A glutamate, set on a helix just beyond a patch of small alanines, was the landmark of this site on an exonuclease domain-containing protein from Pseudomonas. The binder was a nanobody of 118 residues. All structures and binding effects described here were calculated, and only experiments could confirm them.

The target sequence, possibly one domain of the protein, was: MSKNRIIIDLEATCDDKRQLPVEEMEIIEIGACLVNENFEVLDEFQTLIRPQVHPKLDPFCTQLTHITQEMVDGAPCYDQAIAAFDAWVEKCDVQEWCSWGDYDRKQFERNAALLNREKPLVLSLIHTNIKQLYGQVVGVKRAPGVNKALGYEGLSFEGTLHRGLDDAKNIARLGKVAFGLTQSAWKNRPAIQIKSPSP

The starting nanobody was: QVQLVESGGGLVQAGGSLRLSCAASGSTSSDIVMGWYRQAPGKQRDFLAVILSSGRTKYADSVKGRFTISRDNAKNTAYLQMNSLKVEDTAVYYCAAFIYQGGFQDYWGQGTQVTVSS

Residues are numbered sequentially along each chain, not by an antibody scheme. The glutamate was the target's E90, and the alanines were A83, A84 and A87. The nanobody's CDR2 lay across this helical surface, while CDR3 reached the target's Q80, the loop residue P76 and a strand carrying F45. Framework residues met the target's D79, N116 and E118. Each candidate was made from the best design so far, called the template, and compared with it.

Changing L to P at position 52, in CDR2, was predicted to impair binding severely. The binder's L52 had rested against the target's D86 and A87, and the proline variant could not be placed reliably. Proline has less reach and restricts the backbone, so it may have both uncovered that surface and distorted the loop.

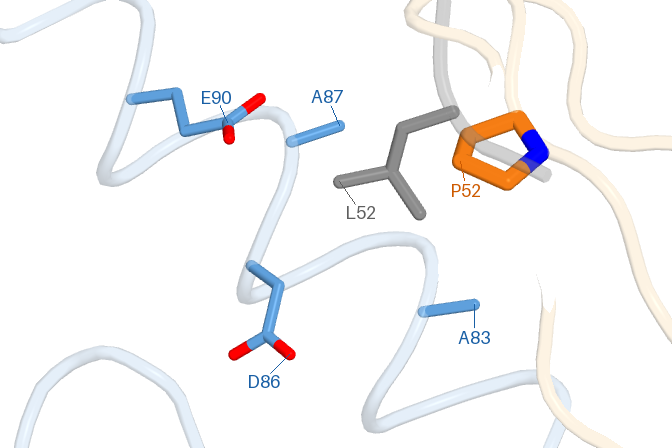
L to P at position 52 beside target A83, D86, A87 and E90, with the old side chain gray, the new one orange and target residues blue. Here and below, any dashes link polar atoms that lie close in one sampled model; the text counts only contacts that most of the models share.

A candidate combining S to F at position 54 with R to G at position 56 ranked far worse. Both CDR2 residues had engaged the target's E90, S54 by a hydrogen bond and R56 by a salt bridge, and R56 had also leaned on the target's L121. No dependable binding arrangement emerged. Neither new side chain could serve a carboxylate in the same way, though the blame could not be divided between them.

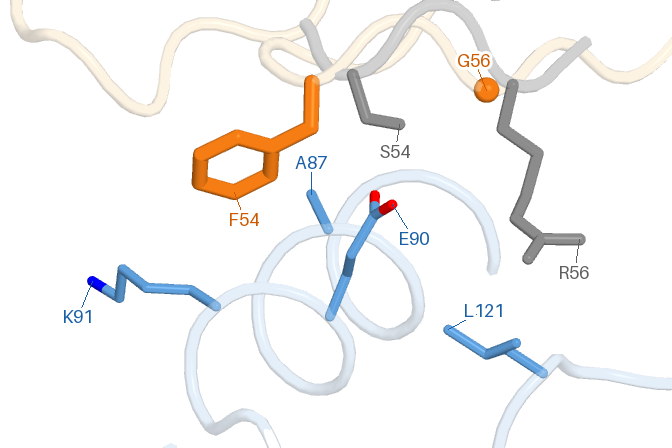
S to F at position 54 and R to G at position 56, near target A87, E90, K91 and L121.

In CDR3, F to Q at position 104 was predicted to diminish binding. The ring had covered the target's P76, Q80 and A84, whereas the glutamine variant's placement was uncertain. A flexible polar side chain was probably a poor substitute for a broad hydrophobic face.

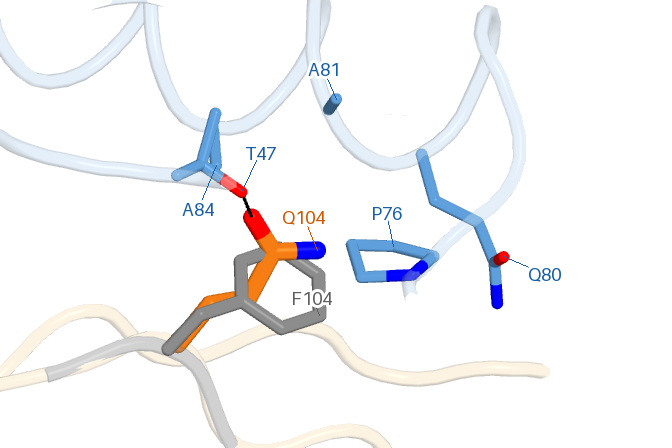
F to Q at position 104, near target T47, P76, Q80, A81 and A84.

With L to S at position 52, the design ranked worse, though by less than with proline. Its position on the target was again unresolved. Serine was probably too short and polar to reproduce leucine's fit against the target's D86 and A87.

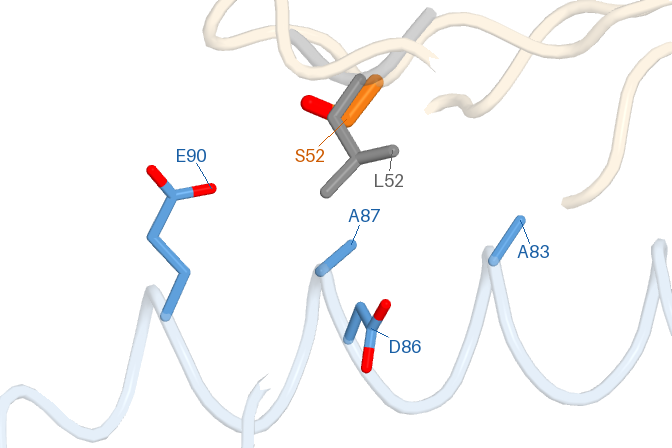
L to S at position 52, facing target A83, D86, A87 and E90.

Together, D to S at position 31 and Y to F at position 100 were predicted to impair binding. The binder's D31, in CDR1, had only grazed the target's K91. Y100, in CDR3, had lain against the target's F45 and hydrogen-bonded to the backbone of Q46. The variant gave no trustworthy complex. Losing either the charge near K91 or the ring's polar group could have been responsible.

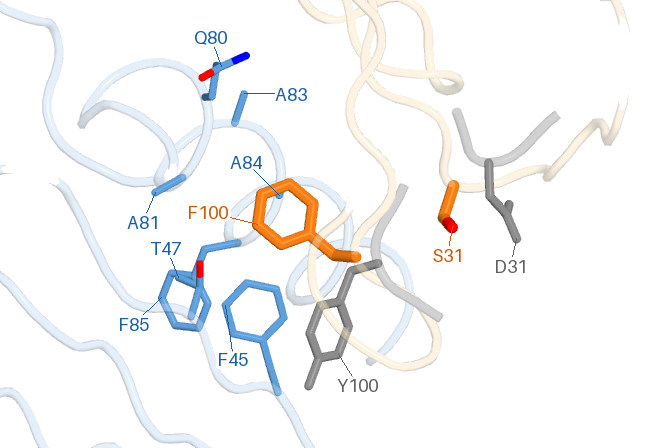
Y to F at position 100 and D to S at position 31, overlaid on the earlier design's pose, with target F45, T47, Q80 and A84 among the residues drawn.

Pairing L to Y at position 52 with F to T at position 104 ranked far worse. The template's contacts with the target's D86 and A87, and with P76, Q80 and A84, gave way to an uncertain pose. Tyrosine may have crowded the helix while threonine covered too little, but their effects were not separated.

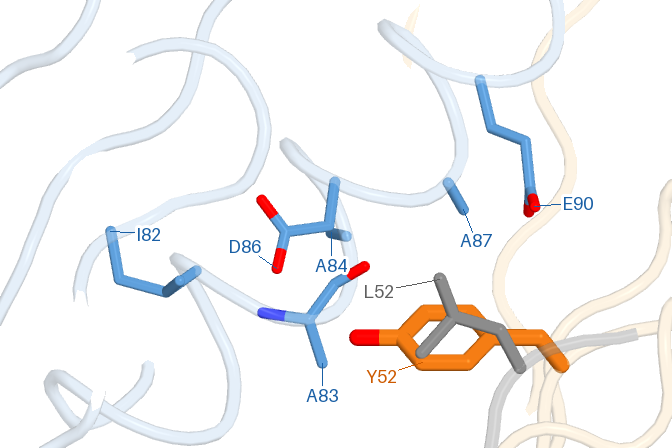
L to Y at position 52, near target I82, A83, A84, D86, A87 and E90.

Changing V to R at position 33, in CDR1, was predicted to diminish binding sharply. Valine had just brushed the target's A83 and A87, and the arginine variant found no convincing placement. These alanines offered no charged partner, and probably little room, for a long cationic side chain.

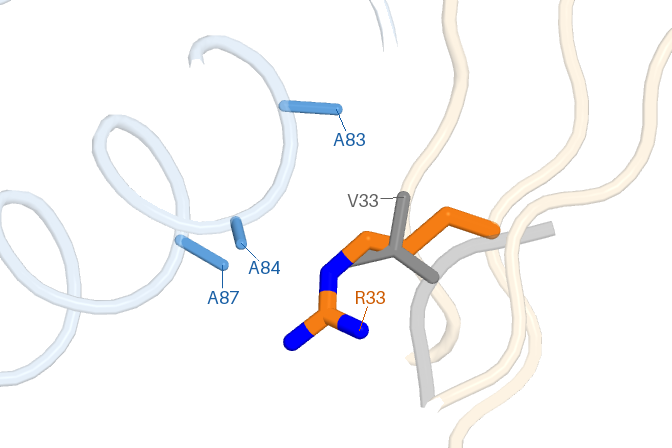
V to R at position 33, opposite target A83, A84 and A87.

On its own, S to G at position 54 ranked worse. Glycine lacked the hydroxyl of the serine that had hydrogen-bonded to the target's E90, and the modelled complex became unreliable. That bond plausibly mattered, although added loop flexibility could also have contributed.

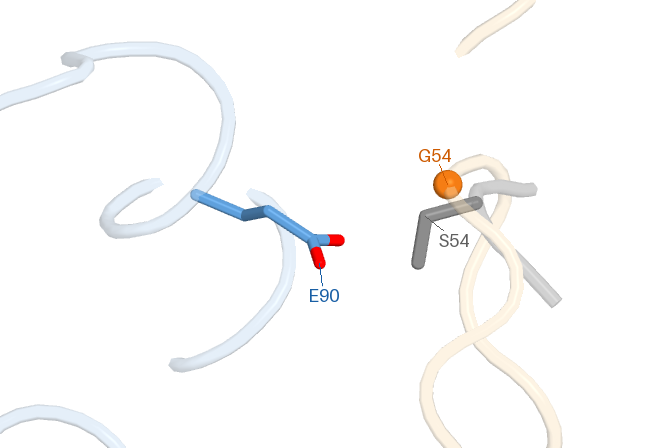
S to G at position 54, next to target E90.

A candidate carrying S to A at position 53 and Y to H at position 100 was predicted to improve binding. Position 53, in CDR2, had no consistent target contact before or after. H100 kept tyrosine's contact with the target's F45 and its hydrogen bond to the Q46 backbone. A smaller polar ring may have suited the strand, or alanine may have helped CDR2 indirectly, but the unchanged contacts did not explain the gain. Both changes entered the template.

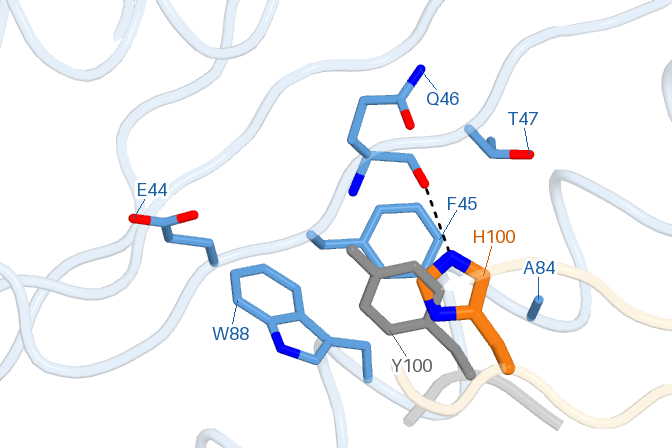
Y to H at position 100, among target E44, F45, Q46, T47, A84 and W88.

Changing R to W at position 56 was predicted to impair binding greatly. Arginine had lain along the target's E90 and L121 while forming a salt bridge with E90, and the tryptophan variant could not be positioned with confidence. An indole might cover a leucine, but it could not supply the positive charge that the glutamate appeared to need.

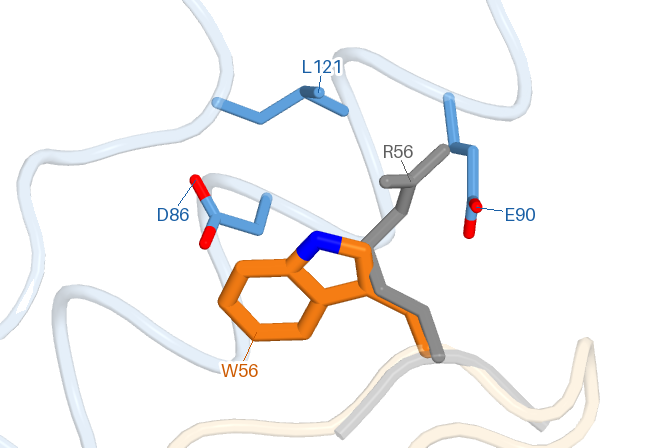
R to W at position 56, overlaid on the earlier design's pose, near target D86, E90 and L121.

The conservative change of K to R at position 58, in CDR2, was predicted to boost binding. Lysine had formed a salt bridge with the target's D86 and a hydrogen bond to the backbone of K119. Arginine kept both, added a hydrogen bond to the E118 backbone and settled against I82. Its broad guanidinium group, with more hydrogen-bond donors, seemed better able to span the helix and the neighboring loop. R58 was carried forward.

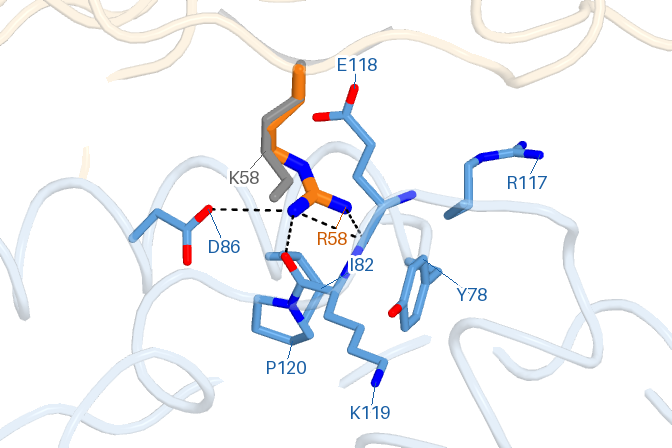
K to R at position 58, with target Y78, I82, D86, R117, E118, K119 and P120.

In CDR3, Q to K at position 105 ranked about the same as the template. Neither residue made a lasting contact with the target, so the added charge apparently had no partner. The template kept Q105.

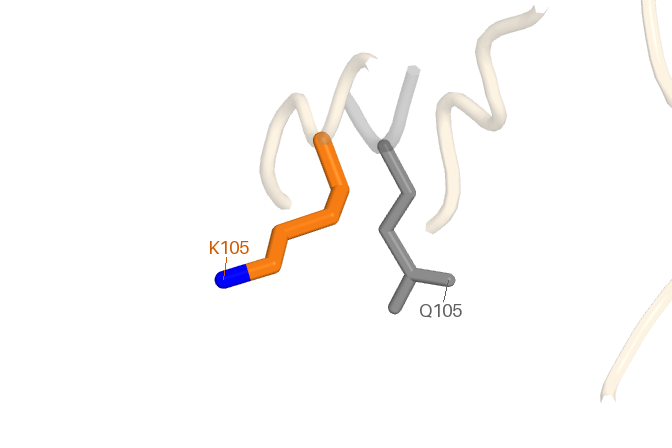
Q to K at position 105, with no target residue close enough to be drawn.

Predicted binding was also essentially unchanged by D to S at position 106. Both side chains only skimmed the target's Q80, which suggested that the negative charge contributed little at this CDR3 position. D106 stayed.

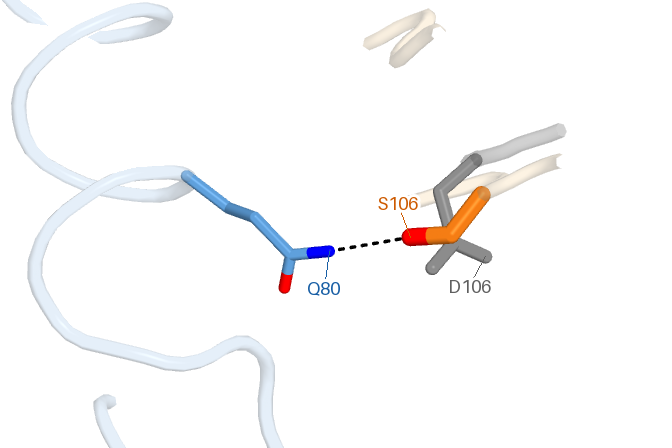
D to S at position 106, beside target Q80.

Changing Y to W at position 59, in CDR2, left the ranking about level. A glancing contact with the target's E118 became an equally light one with R117. Elsewhere, the binder's R58 gained contact with the target's A83, and its D61 gained a hydrogen bond to N116. These adjustments brought no clear benefit, and the template retained Y59.

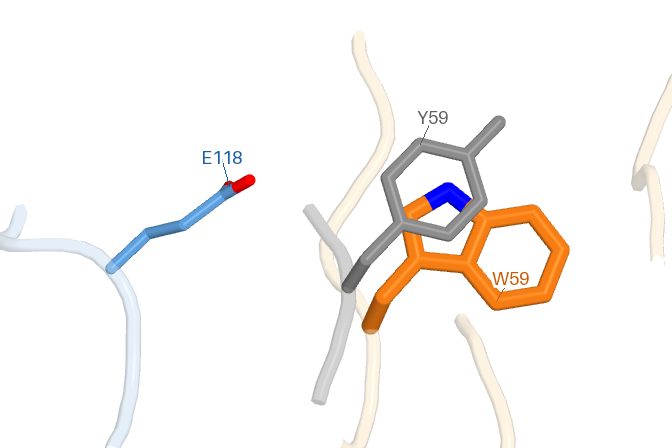
Y to W at position 59, near target E118.

The candidate with L to W at position 52 ranked far worse. Leucine's fit against the target's D86 and A87 was replaced by an unresolved pose. With smaller, rigid and now bulkier replacements all losing ground, this spot appeared to select for shape as well as hydrophobicity.

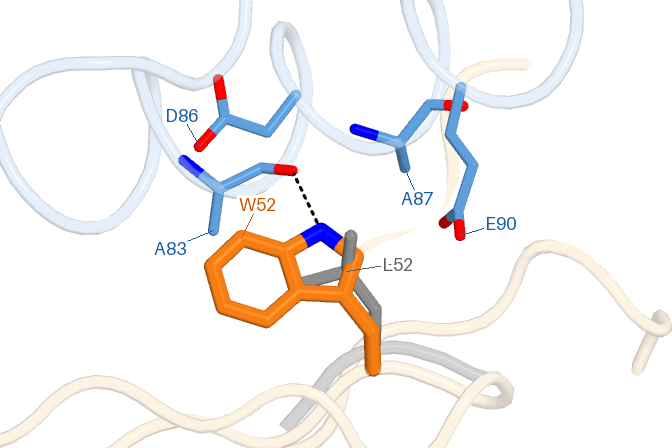
L to W at position 52, against target A83, D86, A87 and E90.

Changing V to I at position 33 was predicted to improve binding. Where valine had scarcely reached the target's A83 and A87, isoleucine sat firmly against A83 and A84. The extra carbon probably filled a small nonpolar gap, without the length or charge that arginine had brought. I33 joined the template.

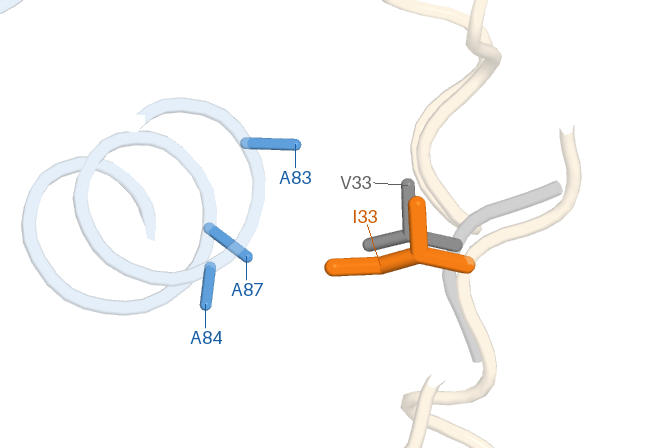
V to I at position 33, over target A83, A84 and A87.

With R to Y at position 56, the design was predicted to bind far more weakly. Tyrosine still touched the target's L121 but lay against D86 instead of E90, and the salt bridge was gone. Elsewhere, the binder's V50 gained contact with A83, R58 came to rest against E118, and Y59 formed a backbone-to-backbone hydrogen bond with E118. However, the binder lost the salt bridge from D31 to K91, the contact of I33 with A84 and the hydrogen bond from R58 to the E118 backbone. As with tryptophan, aromatic contact apparently could not make up for the missing charge. R56 remained.

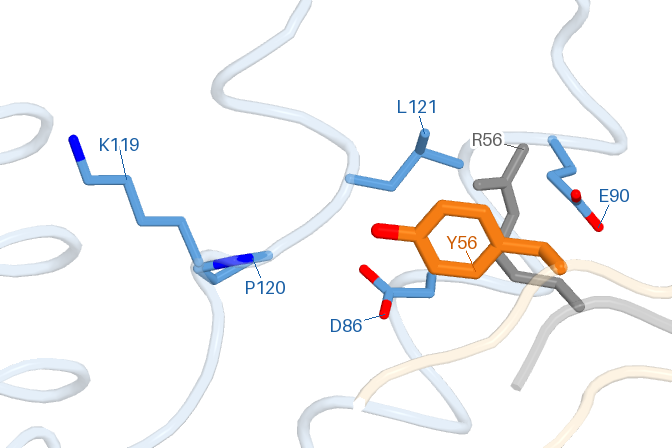
R to Y at position 56, near target D86, E90, K119, P120 and L121.

The best design overall carried V to I at position 33, S to A at position 53, K to R at position 58 and Y to H at position 100. It ranked far better than the start, and its interface was predicted with confidence.

Its sequence was: QVQLVESGGGLVQAGGSLRLSCAASGSTSSDIIMGWYRQAPGKQRDFLAVILASGRTRYADSVKGRFTISRDNAKNTAYLQMNSLKVEDTAVYYCAAFIHQGGFQDYWGQGTQVTVSS

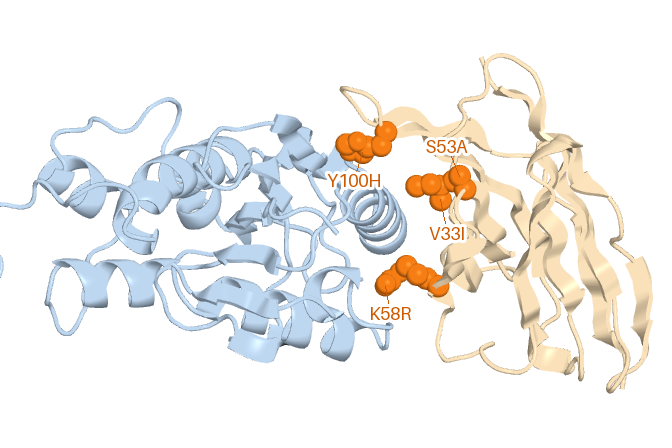
The final complex, with the target pale blue, the binder pale orange and side chains that differ from the start shown as orange spheres.

The predictions favored a binder that met the helix's acidic residues with positive charge and hydrogen-bond donors: S54 and R56 for the target's E90, and R58 for D86 and the nearby loop backbone. Over the alanine patch they favored medium-sized aliphatic side chains, I33 and L52. In CDR3 they favored F104 against the target's P76 and Q80. H100, which lay against F45, T47 and A84 in the final model, was supported only in combination with A53.

The final model also paired the binder's D31 with the target's K91 and its K64 with E118, and placed F47 against D79 and R117 and F98 against Q80, though none of these was tested alone. Binder positions 59, 105 and 106 tolerated the changes tried. The predictions argued against arginine at position 33, any of the tested replacements for leucine at 52, losing the hydroxyl at 54 or the ring at 104, and trading the charge at 56 for aromatic bulk.